# Nanobody design against a cyanobacterial DUF2949 protein

The target is a DUF2949 domain-containing protein from Cyanophyceae.

Target sequence: MTIHTKQGGELQMSPSTYSRLIHFLQEDLSISAASLAVALRHREQDPGPLPMILWQYGLITLDQLEQIYDWMESA

Starting nanobody, numbered sequentially along the chain: QVQLVESGGGLVQPGGSLRLSCAASGFTSSNKVMGWFRQDPGKEREFVAALSLSRGWTAYADSVKGRFTISRDNAKNTLYLQMNNPKPEDTAVYYCARYSRSSTNPRATSAGYWGQGTQVTVSS

All structures and binding changes here are computed predictions, not measurements.

Round 1. The pair A59Y and T104N likely favors complex formation. In CDR2, Ala59 only grazes the target, whereas Tyr59 reaches target Met52 and Gln56 and hydrogen-bonds to the latter. In CDR3, Asn104 keeps the backbone hydrogen bond to target Gly58 but gives up contact with Thr61. The nanobody framework also loses contacts with the target's N-terminus. The longer reach at 59 may explain the gain, though neither edit is tested alone. Both enter the template, the best design so far.

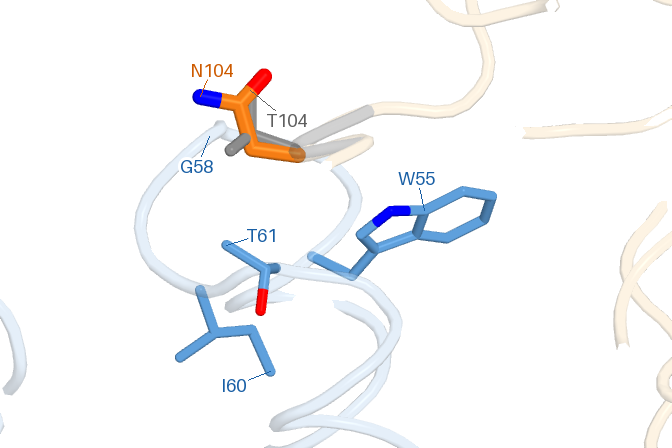
T104N beside target Trp55, Gly58, Ile60 and Thr61, with the old side chain gray, the new one orange and the target blue. In every panel, a dashed line is a polar contact in that particular model; the text follows the consensus of the predictions, so the two can differ.

Round 2. Note on V33T with N104L: predicted binding goes down sharply, and no reliable pose emerges. In the template, CDR1's Val33 rests on target Leu62 and Asn104 lies against target Gly58. A hydroxyl at 33 may suit that hydrophobic contact poorly, but leucine at 104 could also be responsible. The template stays.

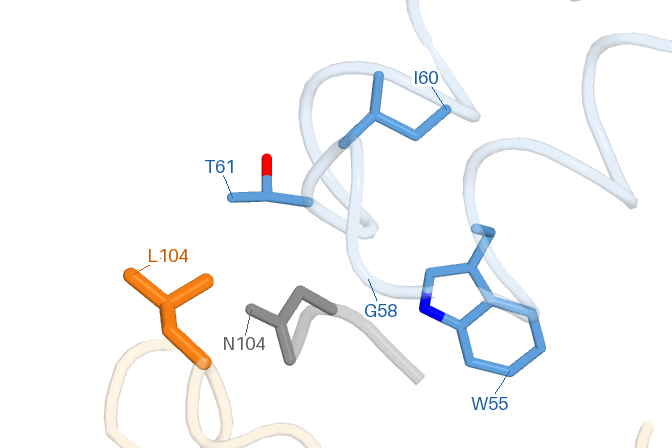
N104L, overlaid on the template's pose, near target Trp55, Gly58, Ile60 and Thr61.

Round 3. As a result of R55H, predicted affinity increases. Arg55 in CDR2 touches target Glu66 and forms a salt bridge with Asp70. His55 instead lies against target Tyr69, Asp70 and Glu73, hydrogen-bonding to both acids and to the backbone of Glu66. Elsewhere in the nanobody, Val33 gains contact with that glutamate and Ser54 loses its bond to it. A compact polar ring seems to fit this acidic helix face better than a long, flexible cation. His55 joins the template.

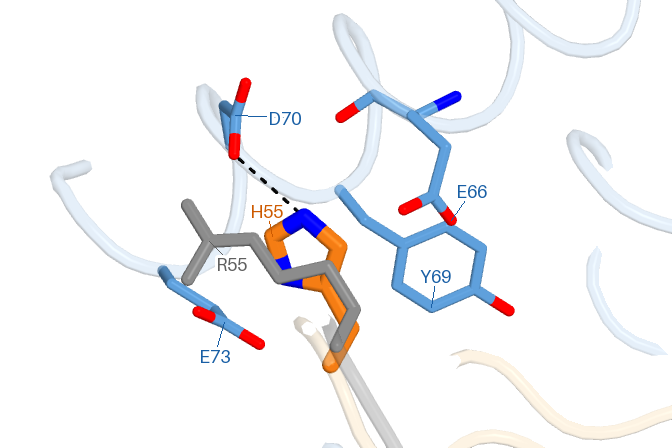
R55H against target Glu66, Tyr69, Asp70 and Glu73.

Round 4. S103G likely leaves complex formation about the same. This CDR3 position hydrogen-bonds to target Trp55 and Leu62 through its backbone, which glycine does equally well, so the serine side chain appears dispensable. The template keeps Ser103.

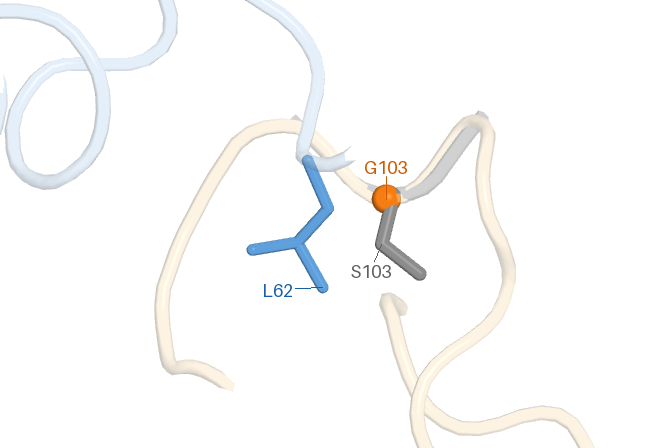
S103G next to target Leu62.

Round 5. Note on A50I: predicted binding goes down. Ala50 in CDR2 hardly reaches target Trp55, while isoleucine packs against it. Added hydrophobic contact often helps, but here the branched side chain may crowd a spot that the nanobody's Trp57 and Tyr99 already share. Ala50 stays.

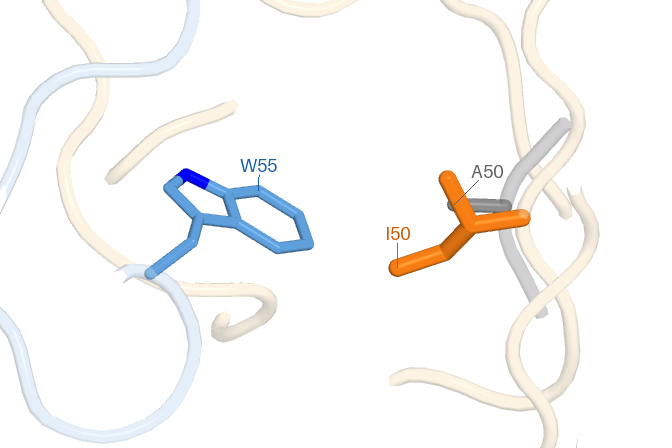
A50I next to target Trp55.

Round 6. As a result of K32R, S100K and N104H, predicted affinity decreases. Position 32 in CDR1 has no lasting target contact with either residue, and position 100 in CDR3 only brushes target Leu62. His104 keeps the backbone bond to target Gly58 and adds contact with Thr61. These contacts do not explain the loss, and the edits are dropped.

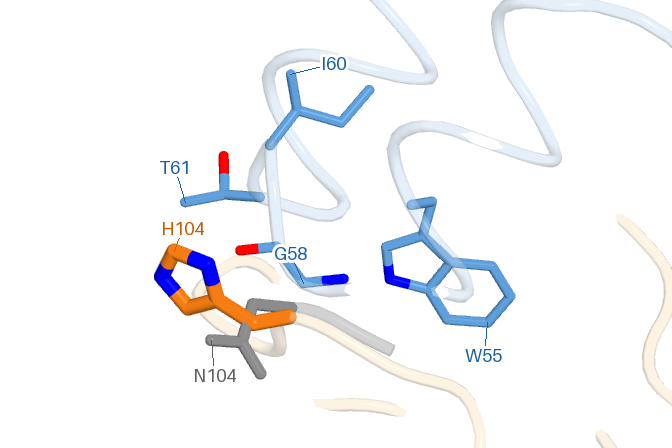
N104H near target Trp55, Gly58, Ile60 and Thr61.

Round 7. The combination of S52D, H55F and S102M likely disfavors complex formation strongly. Ser52 in CDR2 hydrogen-bonds to target Glu66, so an aspartate there would bring like charges together, and Phe55 cannot replace histidine's hydrogen bonds. The pose shifts: Asp52 bonds to target Tyr69, Phe55 settles on target Leu11, Tyr69 and Met72, and the nanobody's Trp57 leaves target Leu62 and Leu65. Position 102 still only skims target Thr61. Lost polar anchoring is a plausible cause, and the template stands.

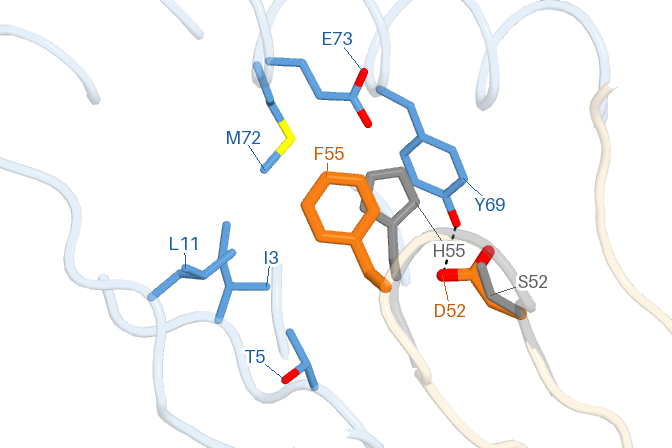
H55F and S52D, with the old binder overlaid on the new pose, among target Leu11, Tyr69, Met72 and Glu73.

Round 8. Note on H55Y with S103M: predicted binding goes down steeply. Tyr55 covers the same helix face and still bonds to target Asp70, but not to Glu73 or the Glu66 backbone. The nanobody's Ser52 and Trp57 also lose their hydrogen bonds to target Glu66, while Met103 preserves its backbone bonds. The larger ring may push CDR2 out of place, although the methionine cannot be cleared. Neither edit is kept.

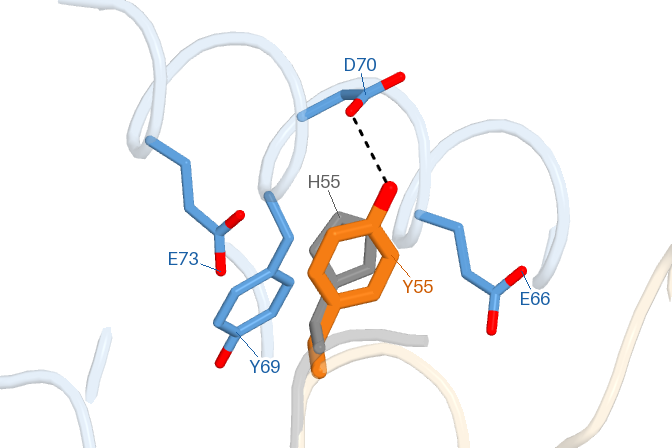
H55Y against target Glu66, Tyr69, Asp70 and Glu73.

Round 9. As a result of G56Y and R107I, modelled affinity decreases greatly. Gly56 in CDR2 grazes target Lys6, and Tyr56 merely grazes His4 instead. Ile107 in CDR3 loses arginine's faint contact with target Gln56. Since the nanobody's His55 also loses its bond to the target Glu66 backbone, replacing the neighboring glycine may distort the loop. The template is unchanged.

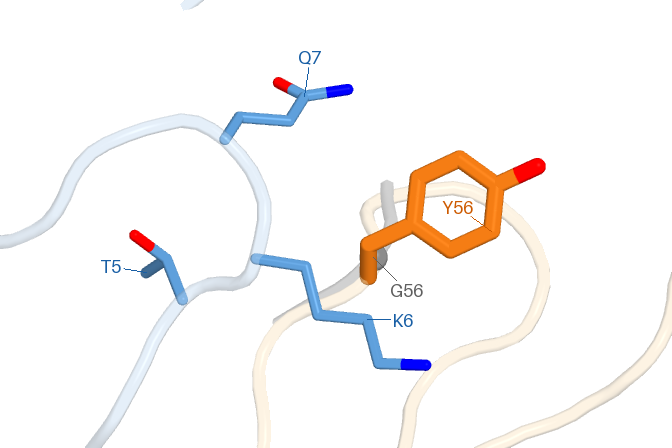
G56Y near target Thr5, Lys6 and Gln7.

Round 10. Together, K32Y, H55V and W57V likely disfavor complex formation heavily, leaving no trustworthy pose. The template's Trp57, in CDR2, lies across target Met52, Trp55, Leu62, Leu65 and Tyr69 and hydrogen-bonds to Glu66. Valine can neither cover that patch nor supply the polar bonds made at 55 and 57. Those losses probably matter more than the edit at 32, which has no stable target contact in the template. The set is discarded.

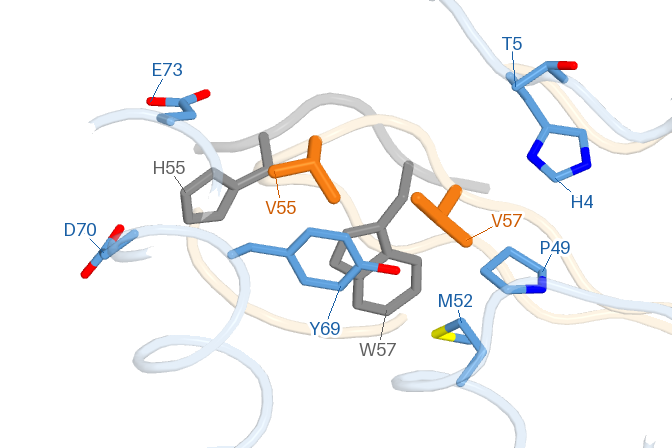
W57V and H55V near target Pro49, Met52, Tyr69, Asp70 and Glu73.

Round 11. Note on Y59K: predicted binding stays roughly put. Like tyrosine, lysine touches target Met52 and hydrogen-bonds to Gln56, though the nanobody's His55 loses its bond to the target Glu66 backbone. Position 59 seems to need length and a polar tip more than a ring. The template retains Tyr59.

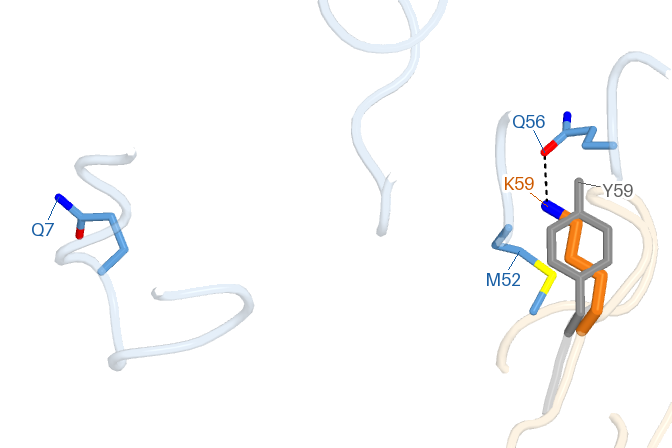
Y59K beside target Gln7, Met52 and Gln56.

Round 12. As a result of Y99P, S102G and P106A, predicted affinity decreases sharply, and the model finds no convincing pose. In the template's CDR3, Tyr99 sits on target Trp55 and Leu62, Pro106 on target Trp55 and Gln56, and Ser102 hardly meets the target. The edits probably both strip cover from the target tryptophan and reshape the loop. None is carried forward.

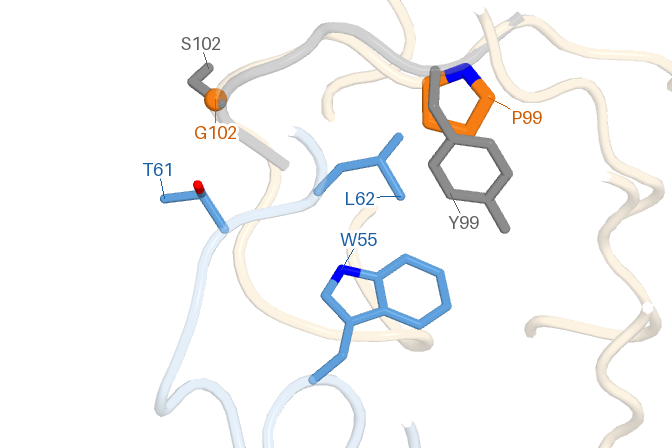
Y99P and S102G near target Trp55, Thr61 and Leu62.

Round 13. T58G with N104D likely disfavors complex formation by a wide margin, with no dependable pose. The template's Thr58 only brushes target Gln7, and Asn104 bonds through its backbone to target Gly58. Glycine might loosen CDR2, or aspartate might be unwelcome on a largely acidic target, but the contacts do not settle the cause. The template stays.

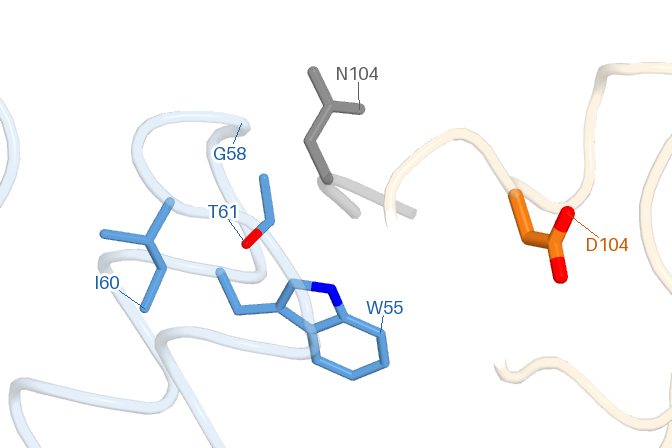
N104D, overlaid on the template's pose, near target Trp55, Gly58, Ile60 and Thr61.

Round 14. Note on S52Y, N105V and R107S: predicted binding goes far down, and the pose becomes uncertain. The template's Asn105 and Arg107 touch the target only lightly, around Gln56, whereas Ser52 hydrogen-bonds to target Glu66. Tyrosine may be too large for that pocket, though the CDR3 edits could contribute. All are dropped.

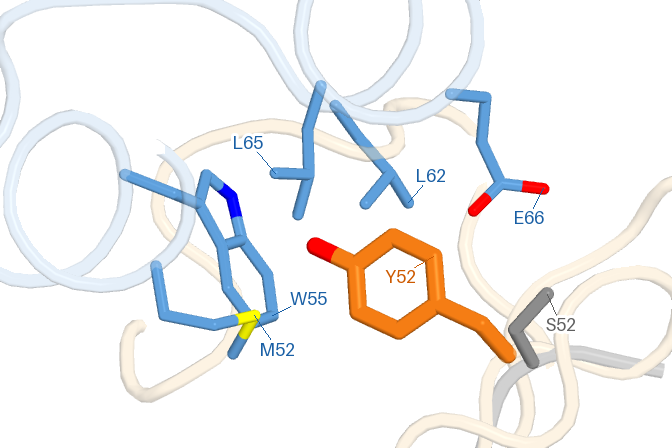
S52Y, overlaid on the template's pose, among target Met52, Trp55, Leu62, Leu65 and Glu66.

Round 15. As a result of S29F, Y59K and S103G, predicted affinity increases. Position 29 in CDR1 makes no persistent target contact before or after. Lys59 keeps the contacts with target Met52 and Gln56, Gly103 keeps its backbone bonds, and the nanobody's His55 gains a backbone hydrogen bond to target Lys6. Y59K and S103G were each about neutral alone, so the gain may come from their pairing or indirectly from Phe29. All three enter the template.

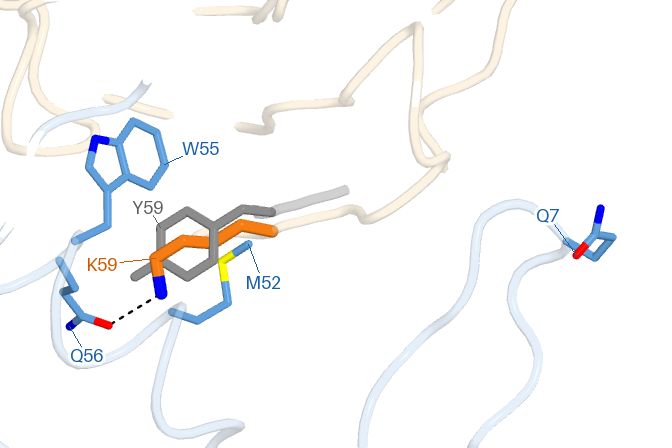
Y59K beside target Gln7, Met52, Trp55 and Gln56.

Round 16. The set S52N, S54V and P106G likely disfavors complex formation strongly and gives no reliable pose. It alters the serine at 52 that bonds to target Glu66, puts a hydrophobic group at 54, which skims target Lys6 and Glu66, and removes the proline ring resting on target Trp55 and Gln56. Any of these could unsettle the interface. The template stands.

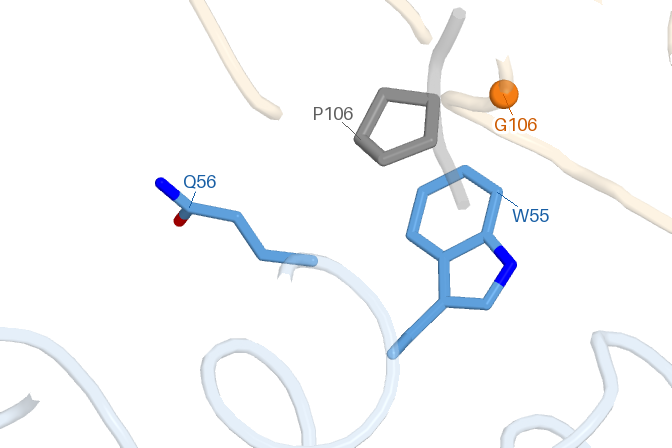
P106G, overlaid on the template's pose, beside target Trp55 and Gln56.

Round 17. Note on G56E: predicted binding goes down sharply. Gly56 only skirts target Thr5 and Lys6, while glutamate presses on target Lys6, Gly9 and Pro49 and hydrogen-bonds to Tyr69. The pose shifts, costing the nanobody Ser52's bond to target Glu66 and His55's bond to target Lys6. Together with round 9, this suggests that the loop needs glycine's small size or backbone freedom. Gly56 stays.

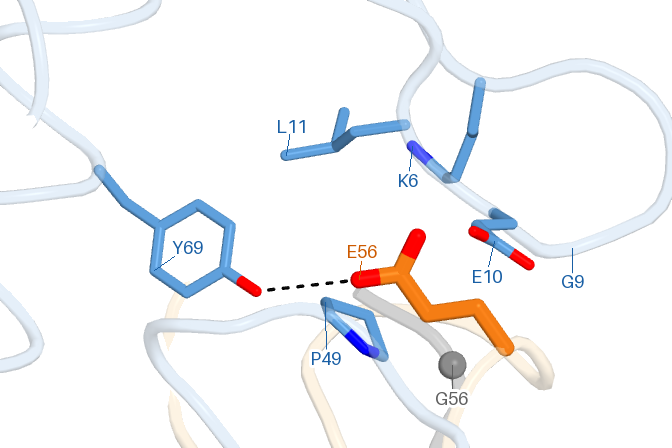
G56E, with the old binder overlaid on the new pose, near target Lys6, Gly9, Pro49 and Tyr69.

The best design is the template from round 15, carrying S29F, R55H, A59K, S103G and T104N. It has a confidently modelled interface and is predicted to bind far better than the start.

Final sequence: QVQLVESGGGLVQPGGSLRLSCAASGFTFSNKVMGWFRQDPGKEREFVAALSLSHGWTKYADSVKGRFTISRDNAKNTLYLQMNNPKPEDTAVYYCARYSRSGNNPRATSAGYWGQGTQVTVSS

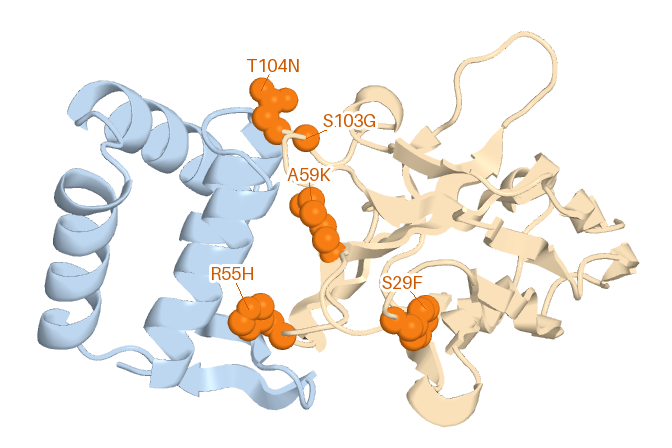
The final complex, with the target pale blue, the nanobody pale orange and side chains that differ from the start as orange spheres.

Against this target, the predictions favor covering the hydrophobic patch around Met52, Trp55 and Leu62 while hydrogen-bonding to the acidic helix beside it. The nanobody supplies the cover with aromatic Trp57 and Tyr99, backed by Val33 and Pro106, although these were only replaced alongside other edits. The polar side favors a small serine at 52 for target Glu66, histidine at 55 for target Asp70 and Glu73, and a long, polar-tipped residue at 59 for target Gln56. CDR3 grips target Gly58, Leu62 and Asp63 through the backbone of Arg101, Gly103 and Asn104, and Arg101 adds a salt bridge to that aspartate.

The predictions argue against extra bulk at nanobody position 50 and against replacing Gly56. Less directly, they disfavor larger or acidic residues at 52, larger rings or nonpolar residues at 55, and trimming the side chains over the hydrophobic patch. New contacts tend not to pay when they dislodge CDR2 from target Glu66.